Interviewer: The target is a DUF3592 domain-containing protein, or possibly one domain of it: MAGIFLVDSIRLWLHRRNRQKKLQLAQSWPVIAAEVNHWAVVQADEEANAFGVPFQIEAGFHFRLNGEYYGGYFRSVALAGGEAERLAKGTPIVNVRYNPANPDAVAVLAEDNTSSLPFKVFSS

The starting minibinder is: DEDEEELAREYFHIIQKLYIKAKRSSKDDDDDEKAEEIYKKGRKALNAGDKDKVEKFLKELEKIISQ

Predicted starting complex, target first:
């Protein structure tokens, strides 16, 4: 019994640590304006749901470097369901950081998106 | 040119949508890693203009979604 819950806690701790290490690396990455492809309202994951607020907006994005497509997805901070649905609307641009040596490695930071989105980003 | 670019953008949009759905549907770390690898291959196939490979990788993502 306790072993199952401990494994889930360790997994969550590793996810937080890995996210924080990536965000430290991303501090030096260039920023590009990326196009948002689509939005969805999803159930908040454990890392984002610190205060029991049940939903996140999830969005896919793309950008181009030298004619090649790259992309990823990001999520909002946790939101109430009505708020998430009202805010999940077509904003065409998200600011994204990418590793120029490996542009499949991307990060979307809240501080890069304070005025570009109608909701606050959960940095990842 | 514009029609080709719009088609490529739509294909990439579909790849990403299926990738995100596959990540949501993944049951373990192995499925999660598989979805990410298929996504990267799909992106590379699209950038190379290889529509047959793109369609193949879309089907592979659909398998993860439907399991």
């Amino acid at each position: 019994m306790a072993g199952i819950f401990l494994v889930d806690s360790i997994r969550l701790w590793l996810h937080r640590r890995n996210r924080q290490k990536k965000l430290q690396l991303a501090q030096s990455w260039p920023v590009i304006a990326a196009e948002v492809n689509h939005w969805a309202v999803v159930q908040a994951d454990e890392e984002a749901n610190a205060f029991g607020v049940p939903f996140q907006i999830e969005a896919g994005f793309h950008f181009r470097l030298n004619g090649e497509y790259y992309g990823g997805y990001f999520r909002s901070v946790a939101l109430a369901g009505g708020e998430a649905e009202r805010l999940a609307k077509g904003t065409p641009i998200v600011n994204v950081r990418y590793n120029p040596a490996n542009p499949d490695a991307v990060a979307v930071l809240a501080e890069d998106n304070t005025s570009s989105l109608p909701f606050k980003v959960f940095s990842s | 040119d514009e029609d080709e670019e719009e088609l490529a953008r739509e294909y990439f949009h579909i790849i990403q949508k299926l990738y995100i759905k596959a990540k949501r549907s993944s049951k373990d770390d192995d499925d999660d890693e598989k979805a990410e690898e298929i996504y990267k291959k799909g992106r590379k196939a699209l950038n190379a203009g290889d529509k047959d490979k793109v369609e193949k990788f879309l089907k592979e993502l659909e398998k993860i979604i439907s399991q």

Designer: All structures and effects on binding here come from computer predictions, not measurements.

Interviewer: The first step edits the binder with Q16N, R24L and K40H. What happens?

Designer: Computed binding drops sharply. In the first helix, Q16 hydrogen-bonds to target N37 and the backbone of target F61 and G72, while R24 forms a salt bridge with target E58. Asparagine has less reach and leucine no charge, but the variant has no reliable pose to show what matters. The starting design remains our template, the best so far.

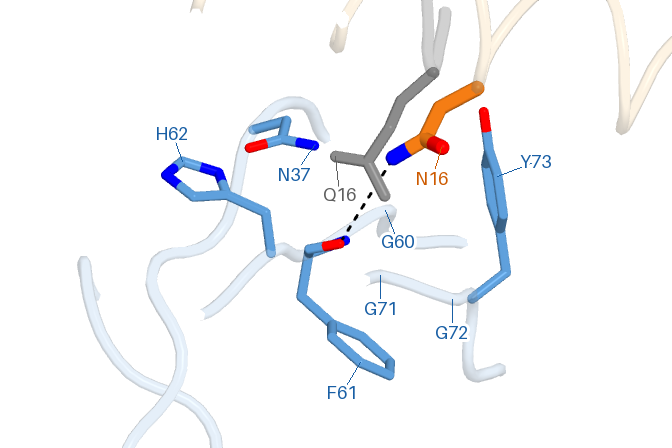
Q16N near target N37, F61 and G72, with the old side chain gray, the new one orange and target residues blue. Here and below, any dashes link polar atoms that lie close in one sampled model; only those that persist from model to model count as bonds in the text.

Interviewer: What about R9D, I20M, K40P and N47G?

Designer: The modelled interaction gets much weaker, with no dependable pose. Binder R9 pairs with target E35, which aspartate would likely repel. Proline and glycine may also destabilize the second helix, where K40 touches target D104 and N47 bonds to target Y69's backbone.

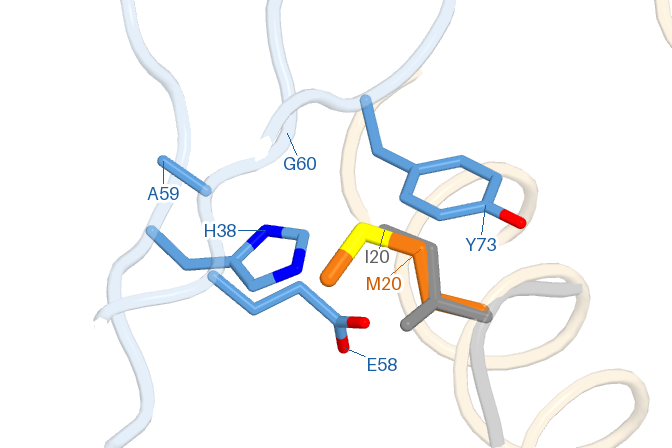
I20M in the template's pose, near target H38, E58 and Y73.

Interviewer: And E5V, A8R and Y39L?

Designer: They are predicted to impair binding, and the binder sits differently. Valine gives up E5's salt bridge to target R64, and R8 finds no lasting partner. Binder Y39 bonds to target G71's backbone, whereas L39 lies against target N37 and H38.

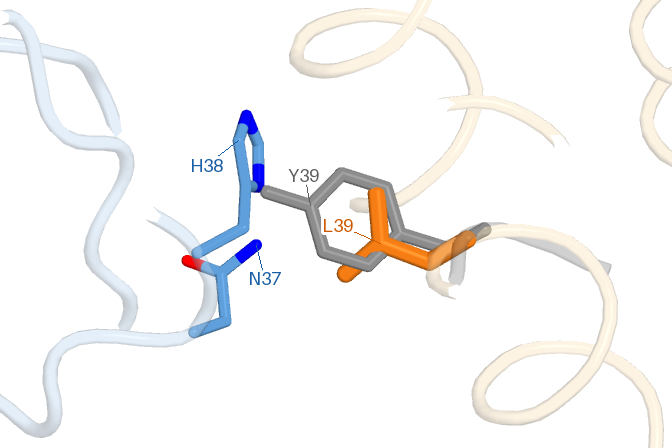
Y39L near target N37 and H38, with the old binder overlaid on the new pose.

Interviewer: How do A8Y, R9I and Q16G fare?

Designer: Computed binding goes far down, and the binder's placement becomes uncertain. Isoleucine cannot keep R9's salt bridge, glycine removes Q16's bonding side chain, and tyrosine might crowd target Y69, where A8 rests.

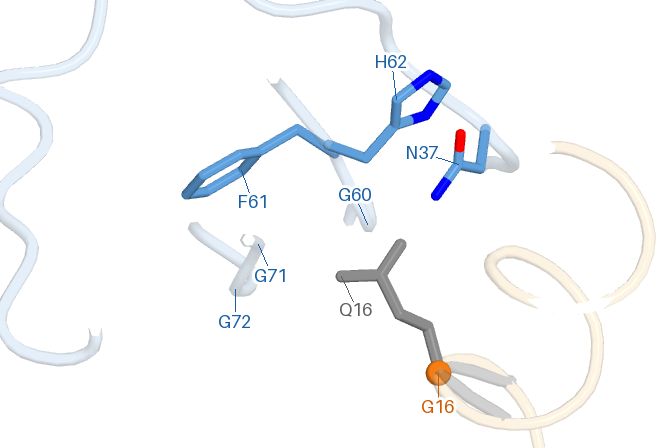
Q16G in the template's pose, near target N37, F61 and G72.

Interviewer: Suppose A8Y comes with Q16M and Y39N?

Designer: Again the modelled interaction is much weaker, without a credible pose. Methionine has roughly glutamine's length but lacks its hydrogen-bonding amide, and N39 may fall short of target G71.

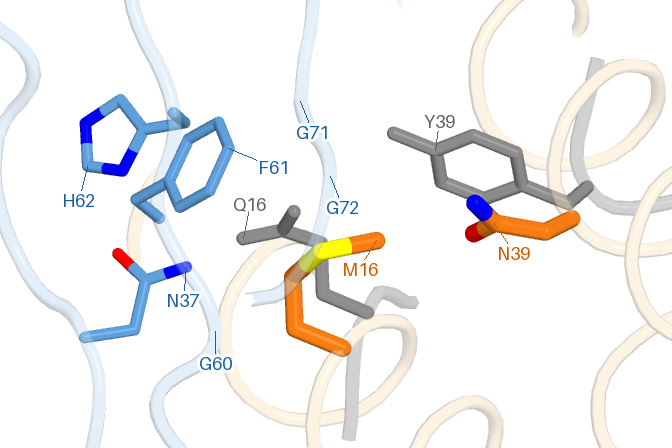
Q16M and Y39N near target N37, F61, G71 and G72.

Interviewer: What do E5F, K17N, K23V and R43N do?

Designer: They severely impair predicted binding and leave the pose unresolved. Binder R43, in the second helix, bonds to target Y69's backbone, lies against target Y69 and Y70, and pairs with target D104. Short, neutral asparagine probably cannot do all that, and E5's charge disappears too.

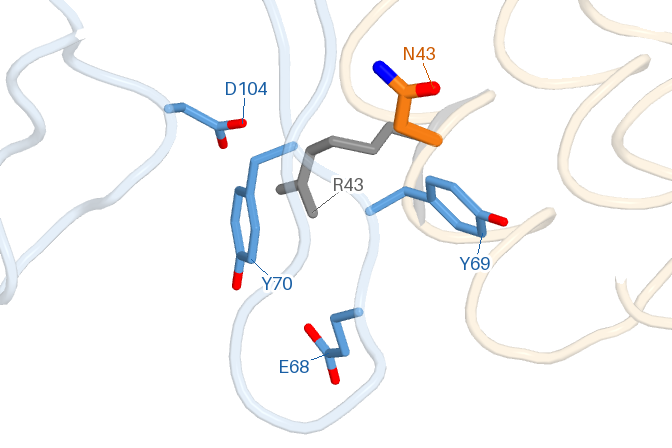
R43N in the template's pose, near target Y69, Y70 and D104.

Interviewer: What about Q16N alone?

Designer: Computed binding falls steeply, and no trustworthy pose emerges. In this template, a side chain one carbon shorter seems unable to sustain the bonds to target N37 and the nearby backbone.

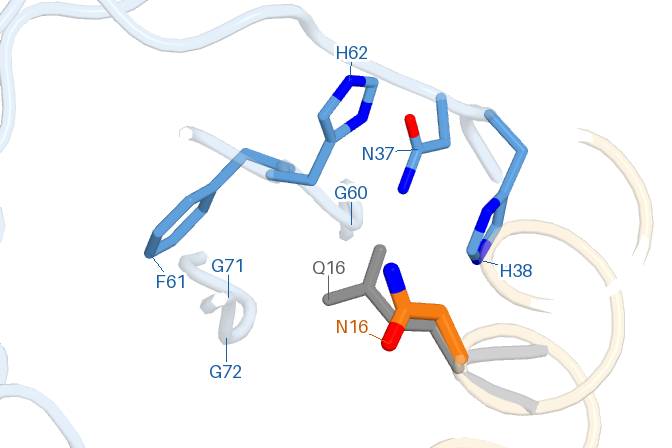
Q16N in the template's pose, near target N37, F61 and G72.

Interviewer: And H13I alone?

Designer: The modelled interaction gets stronger, so this becomes the template. Both side chains rest on target N37, and nonpolar isoleucine may fit there better, though the contacts don't establish why. Elsewhere, binder R43 gains a salt bridge to target E68, binder D29 loses one to target R11, and binder R24 approaches the similarly charged target R75.

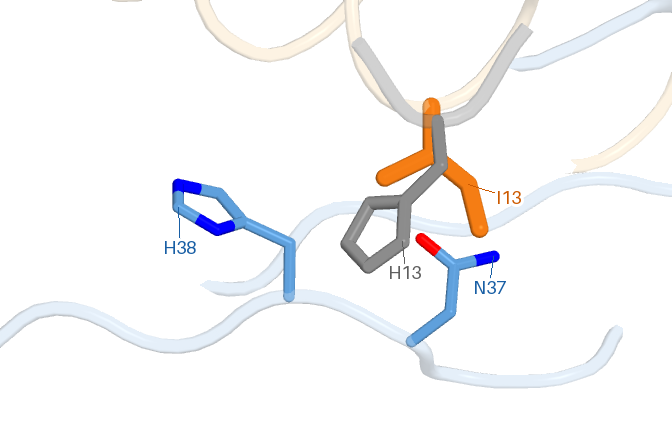
H13I beside target N37 and H38.

Interviewer: How does that template take E5I, F12H and R43K?

Designer: Computed binding goes down heavily, with no clear pose. Binder F12 nestles against target H62, Y69, Y70 and G71, a largely aromatic patch that may suit polar histidine less. Lysine keeps R43's charge but offers fewer hydrogen bonds, and I5 cannot pair with target R64.

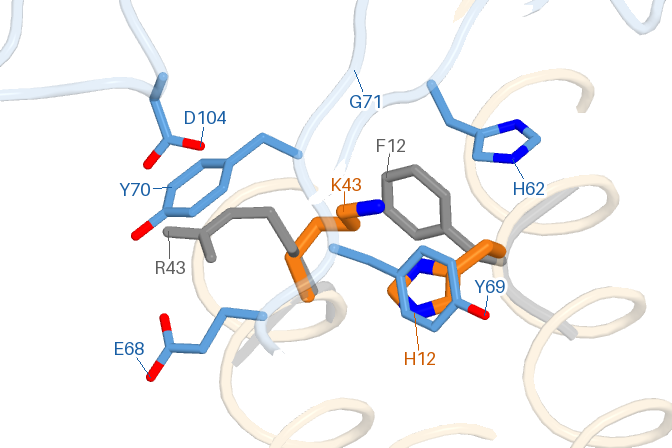
F12H and R43K in the template's pose, near target H62, Y69, Y70 and D104.

Interviewer: What follows from F12A, R24F, K40E and R43A?

Designer: A large loss of predicted binding, and an uncertain pose. The alanines strip two extensively contacting side chains, F24 cannot form a salt bridge with target E58, and E40 would put negative charge beside target D104.

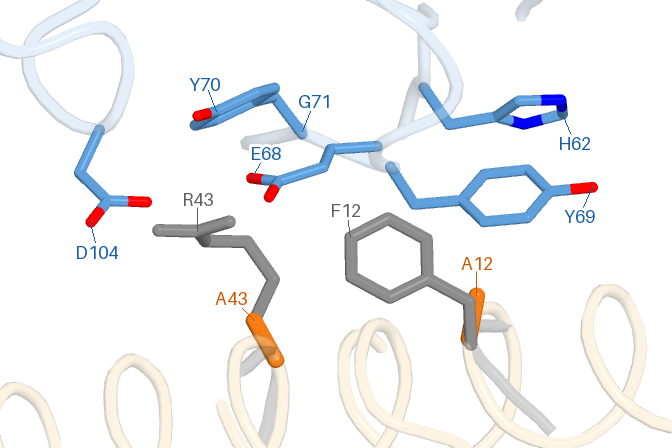
R43A and F12A in the template's pose, near target H62, Y69, Y70 and D104.

Interviewer: And Y19W, Y39S and N47W?

Designer: The modelled interaction weakens greatly, and the binder has no settled position. Tryptophan adds bulk where binder Y19 meets target Y73 and where binder N47 bonds to target Y69's backbone. Serine probably cannot reach target G71. The effects can't be separated.

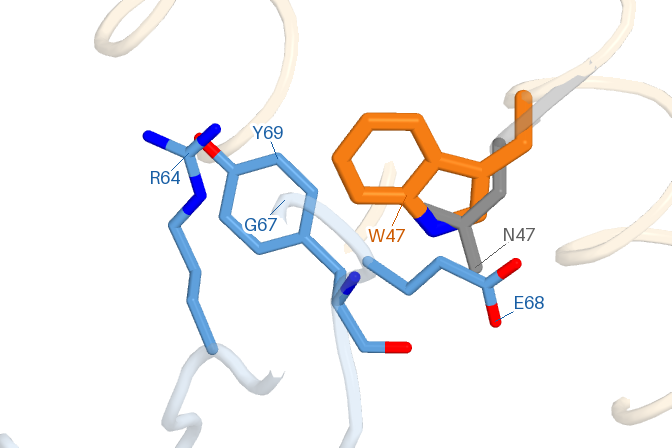
N47W in the template's pose, near target E68 and Y69.

Interviewer: What about A8R, R9K and K40L?

Designer: Computed binding goes up, and all three carry forward. Where A8 only grazes target Y69, R8 lies against it and bonds to target G67's backbone, unlike in its earlier combination. K9 keeps the salt bridge to target E35, and L40 still touches target D104. Binder E5 also gains a hydrogen bond to target Y69, so fuller coverage of that tyrosine may explain the gain.

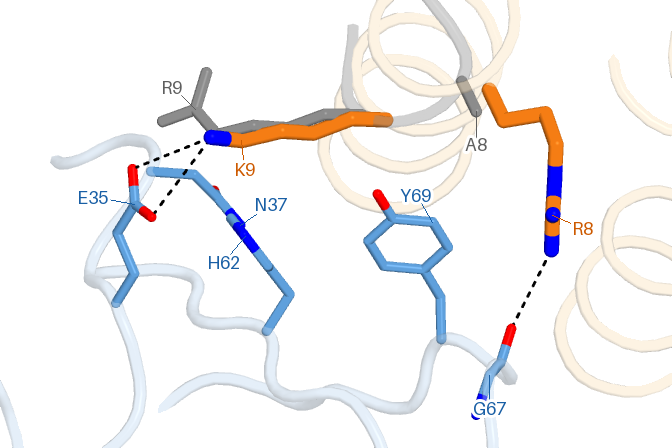
R9K and A8R near target E35, G67 and Y69.

Interviewer: Then E5Y, R24F, Y39M and R43H?

Designer: These are predicted to impair binding badly, and the pose is unreliable. Together they remove the charged groups that pair with target R64, E58, E68 and D104, plus the hydroxyl of binder Y39.

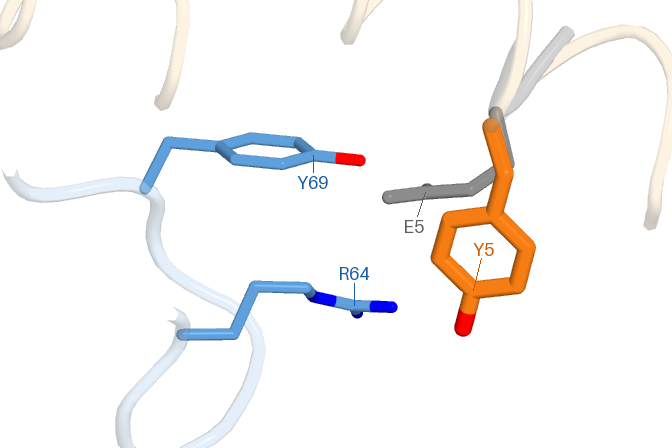
E5Y in the template's pose, near target R64 and Y69.

Interviewer: What happens with Q16N, Y19W and K23R?

Designer: The modelled interaction strengthens, giving a new template. N16 keeps the bonds to target N37 and G72 but loses the one to target F61. W19 spreads over target G72 as well as Y73. R23 both rests on and hydrogen-bonds to target Y73, which K23 hardly reaches. These contacts, or the earlier template changes, may offset the shortening that is so costly alone in the starting design.

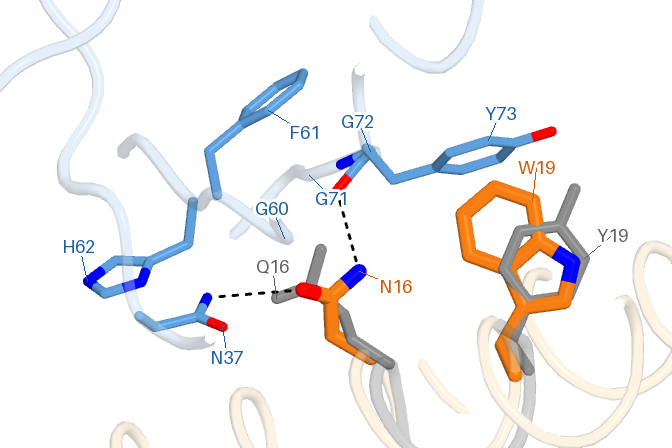
Q16N and Y19W near target N37, G72 and Y73.

Interviewer: And F12N, I13N, Y39Q and R43M?

Designer: Computed binding plunges, leaving no convincing pose. Small polar groups replace the nonpolar F12 and I13, both of which touch target H62, and methionine cannot make R43's salt bridges.

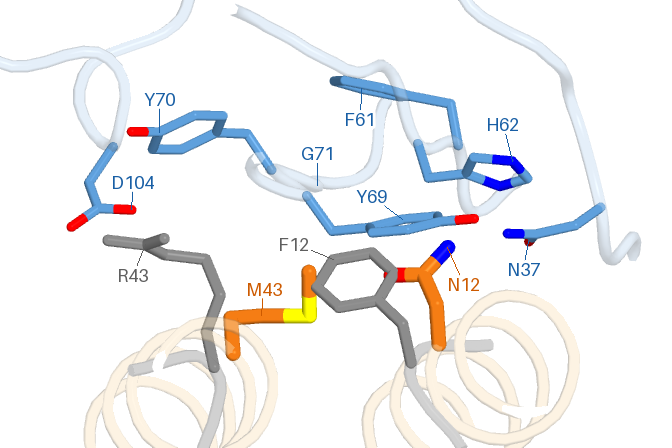
R43M and F12N near target H62, Y69, Y70 and D104.

Interviewer: How about I14E, K17N, I20L and E36R?

Designer: They are predicted to improve binding, and all four enter the template. R36 bonds to target D104's backbone, where E36 has no stable contact, and positive charge plausibly suits that acidic neighbor. N17 stays on target H38, L20 stays on target E58 and Y73, and position 14 remains out of steady contact. Binder R23 gains a salt bridge to target E58, while binder Y39 loses its bond to target G71. No single edit can take the credit.

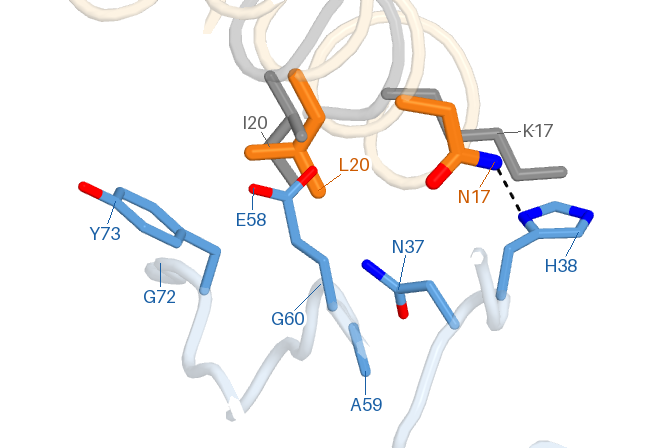
I20L and K17N near target H38, E58 and Y73.

Interviewer: What do E5R, I13L, D29N and L40N give?

Designer: A far weaker modelled interaction. R5 puts positive charge beside target R64, probably turning attraction into repulsion. L13 loses I13's contact with target H38, N29 loses D29's hydrogen bond to target H15, and N40 comes away from target D104.

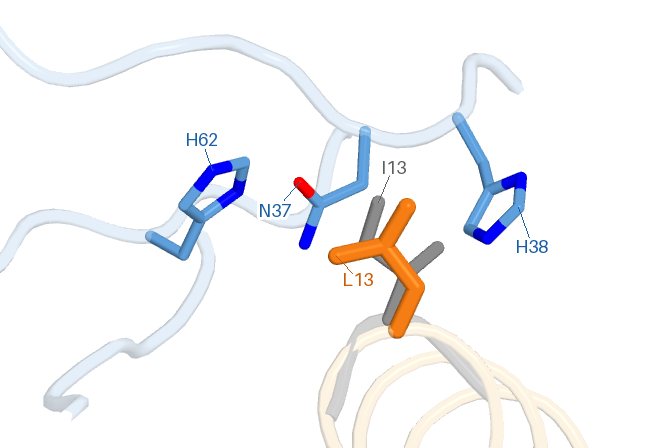
I13L near target N37, H38 and H62.

Interviewer: And F12W, D29Y and L40N?

Designer: Computed binding goes down markedly. W12 loses contact with target H62, and binder R43 loses its hold on target Y69, suggesting that the larger ring disturbs this patch. However, Y29 also trades the bond to target H15 for contact with target R11, and N40 again misses target D104.

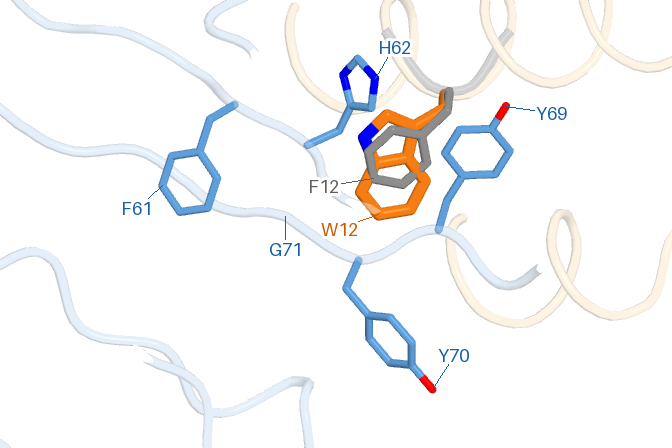
F12W near target H62, Y69, Y70 and G71.

Interviewer: What about E5A, R43D and N47R?

Designer: Predicted binding is greatly impaired, with no secure pose. D43 would face the acidic target E68 and D104, alanine drops E5's polar contacts, and R47 may not reproduce asparagine's bond to target Y69's backbone.

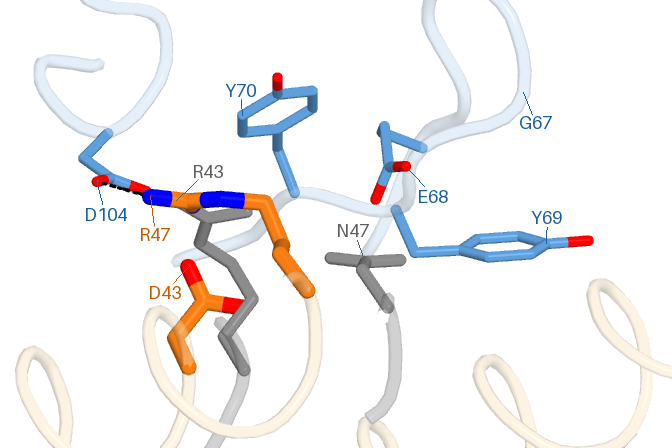
R43D and N47R in the template's pose, near target E68, Y69 and D104.

Interviewer: Which design comes out best overall?

Designer: The template combining H13I; A8R, R9K and K40L; Q16N, Y19W and K23R; and I14E, K17N, I20L and E36R. Its computed binding is far above the start's, and its interface is modelled with confidence.

Its sequence is: DEDEEELRKEYFIEINNLWLKARRSSKDDDDDEKAREIYLKGRKALNAGDKDKVEKFLKELEKIISQ

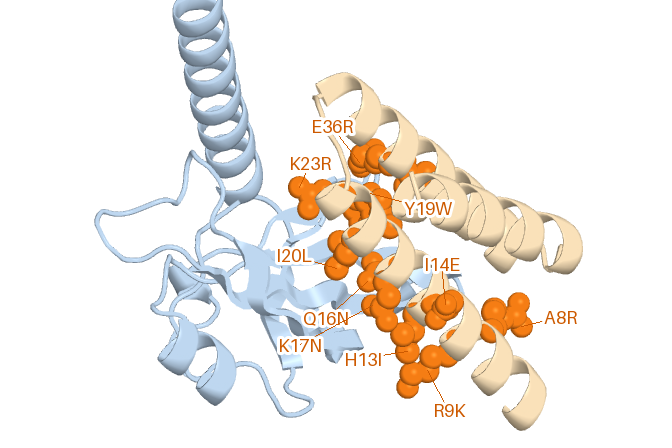
The whole final complex, with the target pale blue, the binder pale orange and side chains that differ from the start as orange spheres.

Interviewer: So what does this target want from a binder?

Designer: The predictions favor two helices covering the target's strands around Y69 to Y73. Binder F12 supplies a ring for the aromatic patch, R43 links target Y69 to the acidic E68 and D104, and N47 bonds to the target's backbone. Nonpolar I13, W19 and L20 provide packing, and an amide at binder position 16 bonds to target N37 and G72, with asparagine favored only alongside other edits.

They also favor matched charges: binder E5 against target R64, binder K9 against target E35, and binder R23 and R24 against target E58. Binder R8 covers target Y69, while binder R36 and L40 meet target D104.

The predictions argue against reversing charges at binder positions 5, 9 or 43, removing the amide at 16, or replacing F12 or R43. Most of that evidence comes from combined edits, so the pattern is firmer than any one position's role.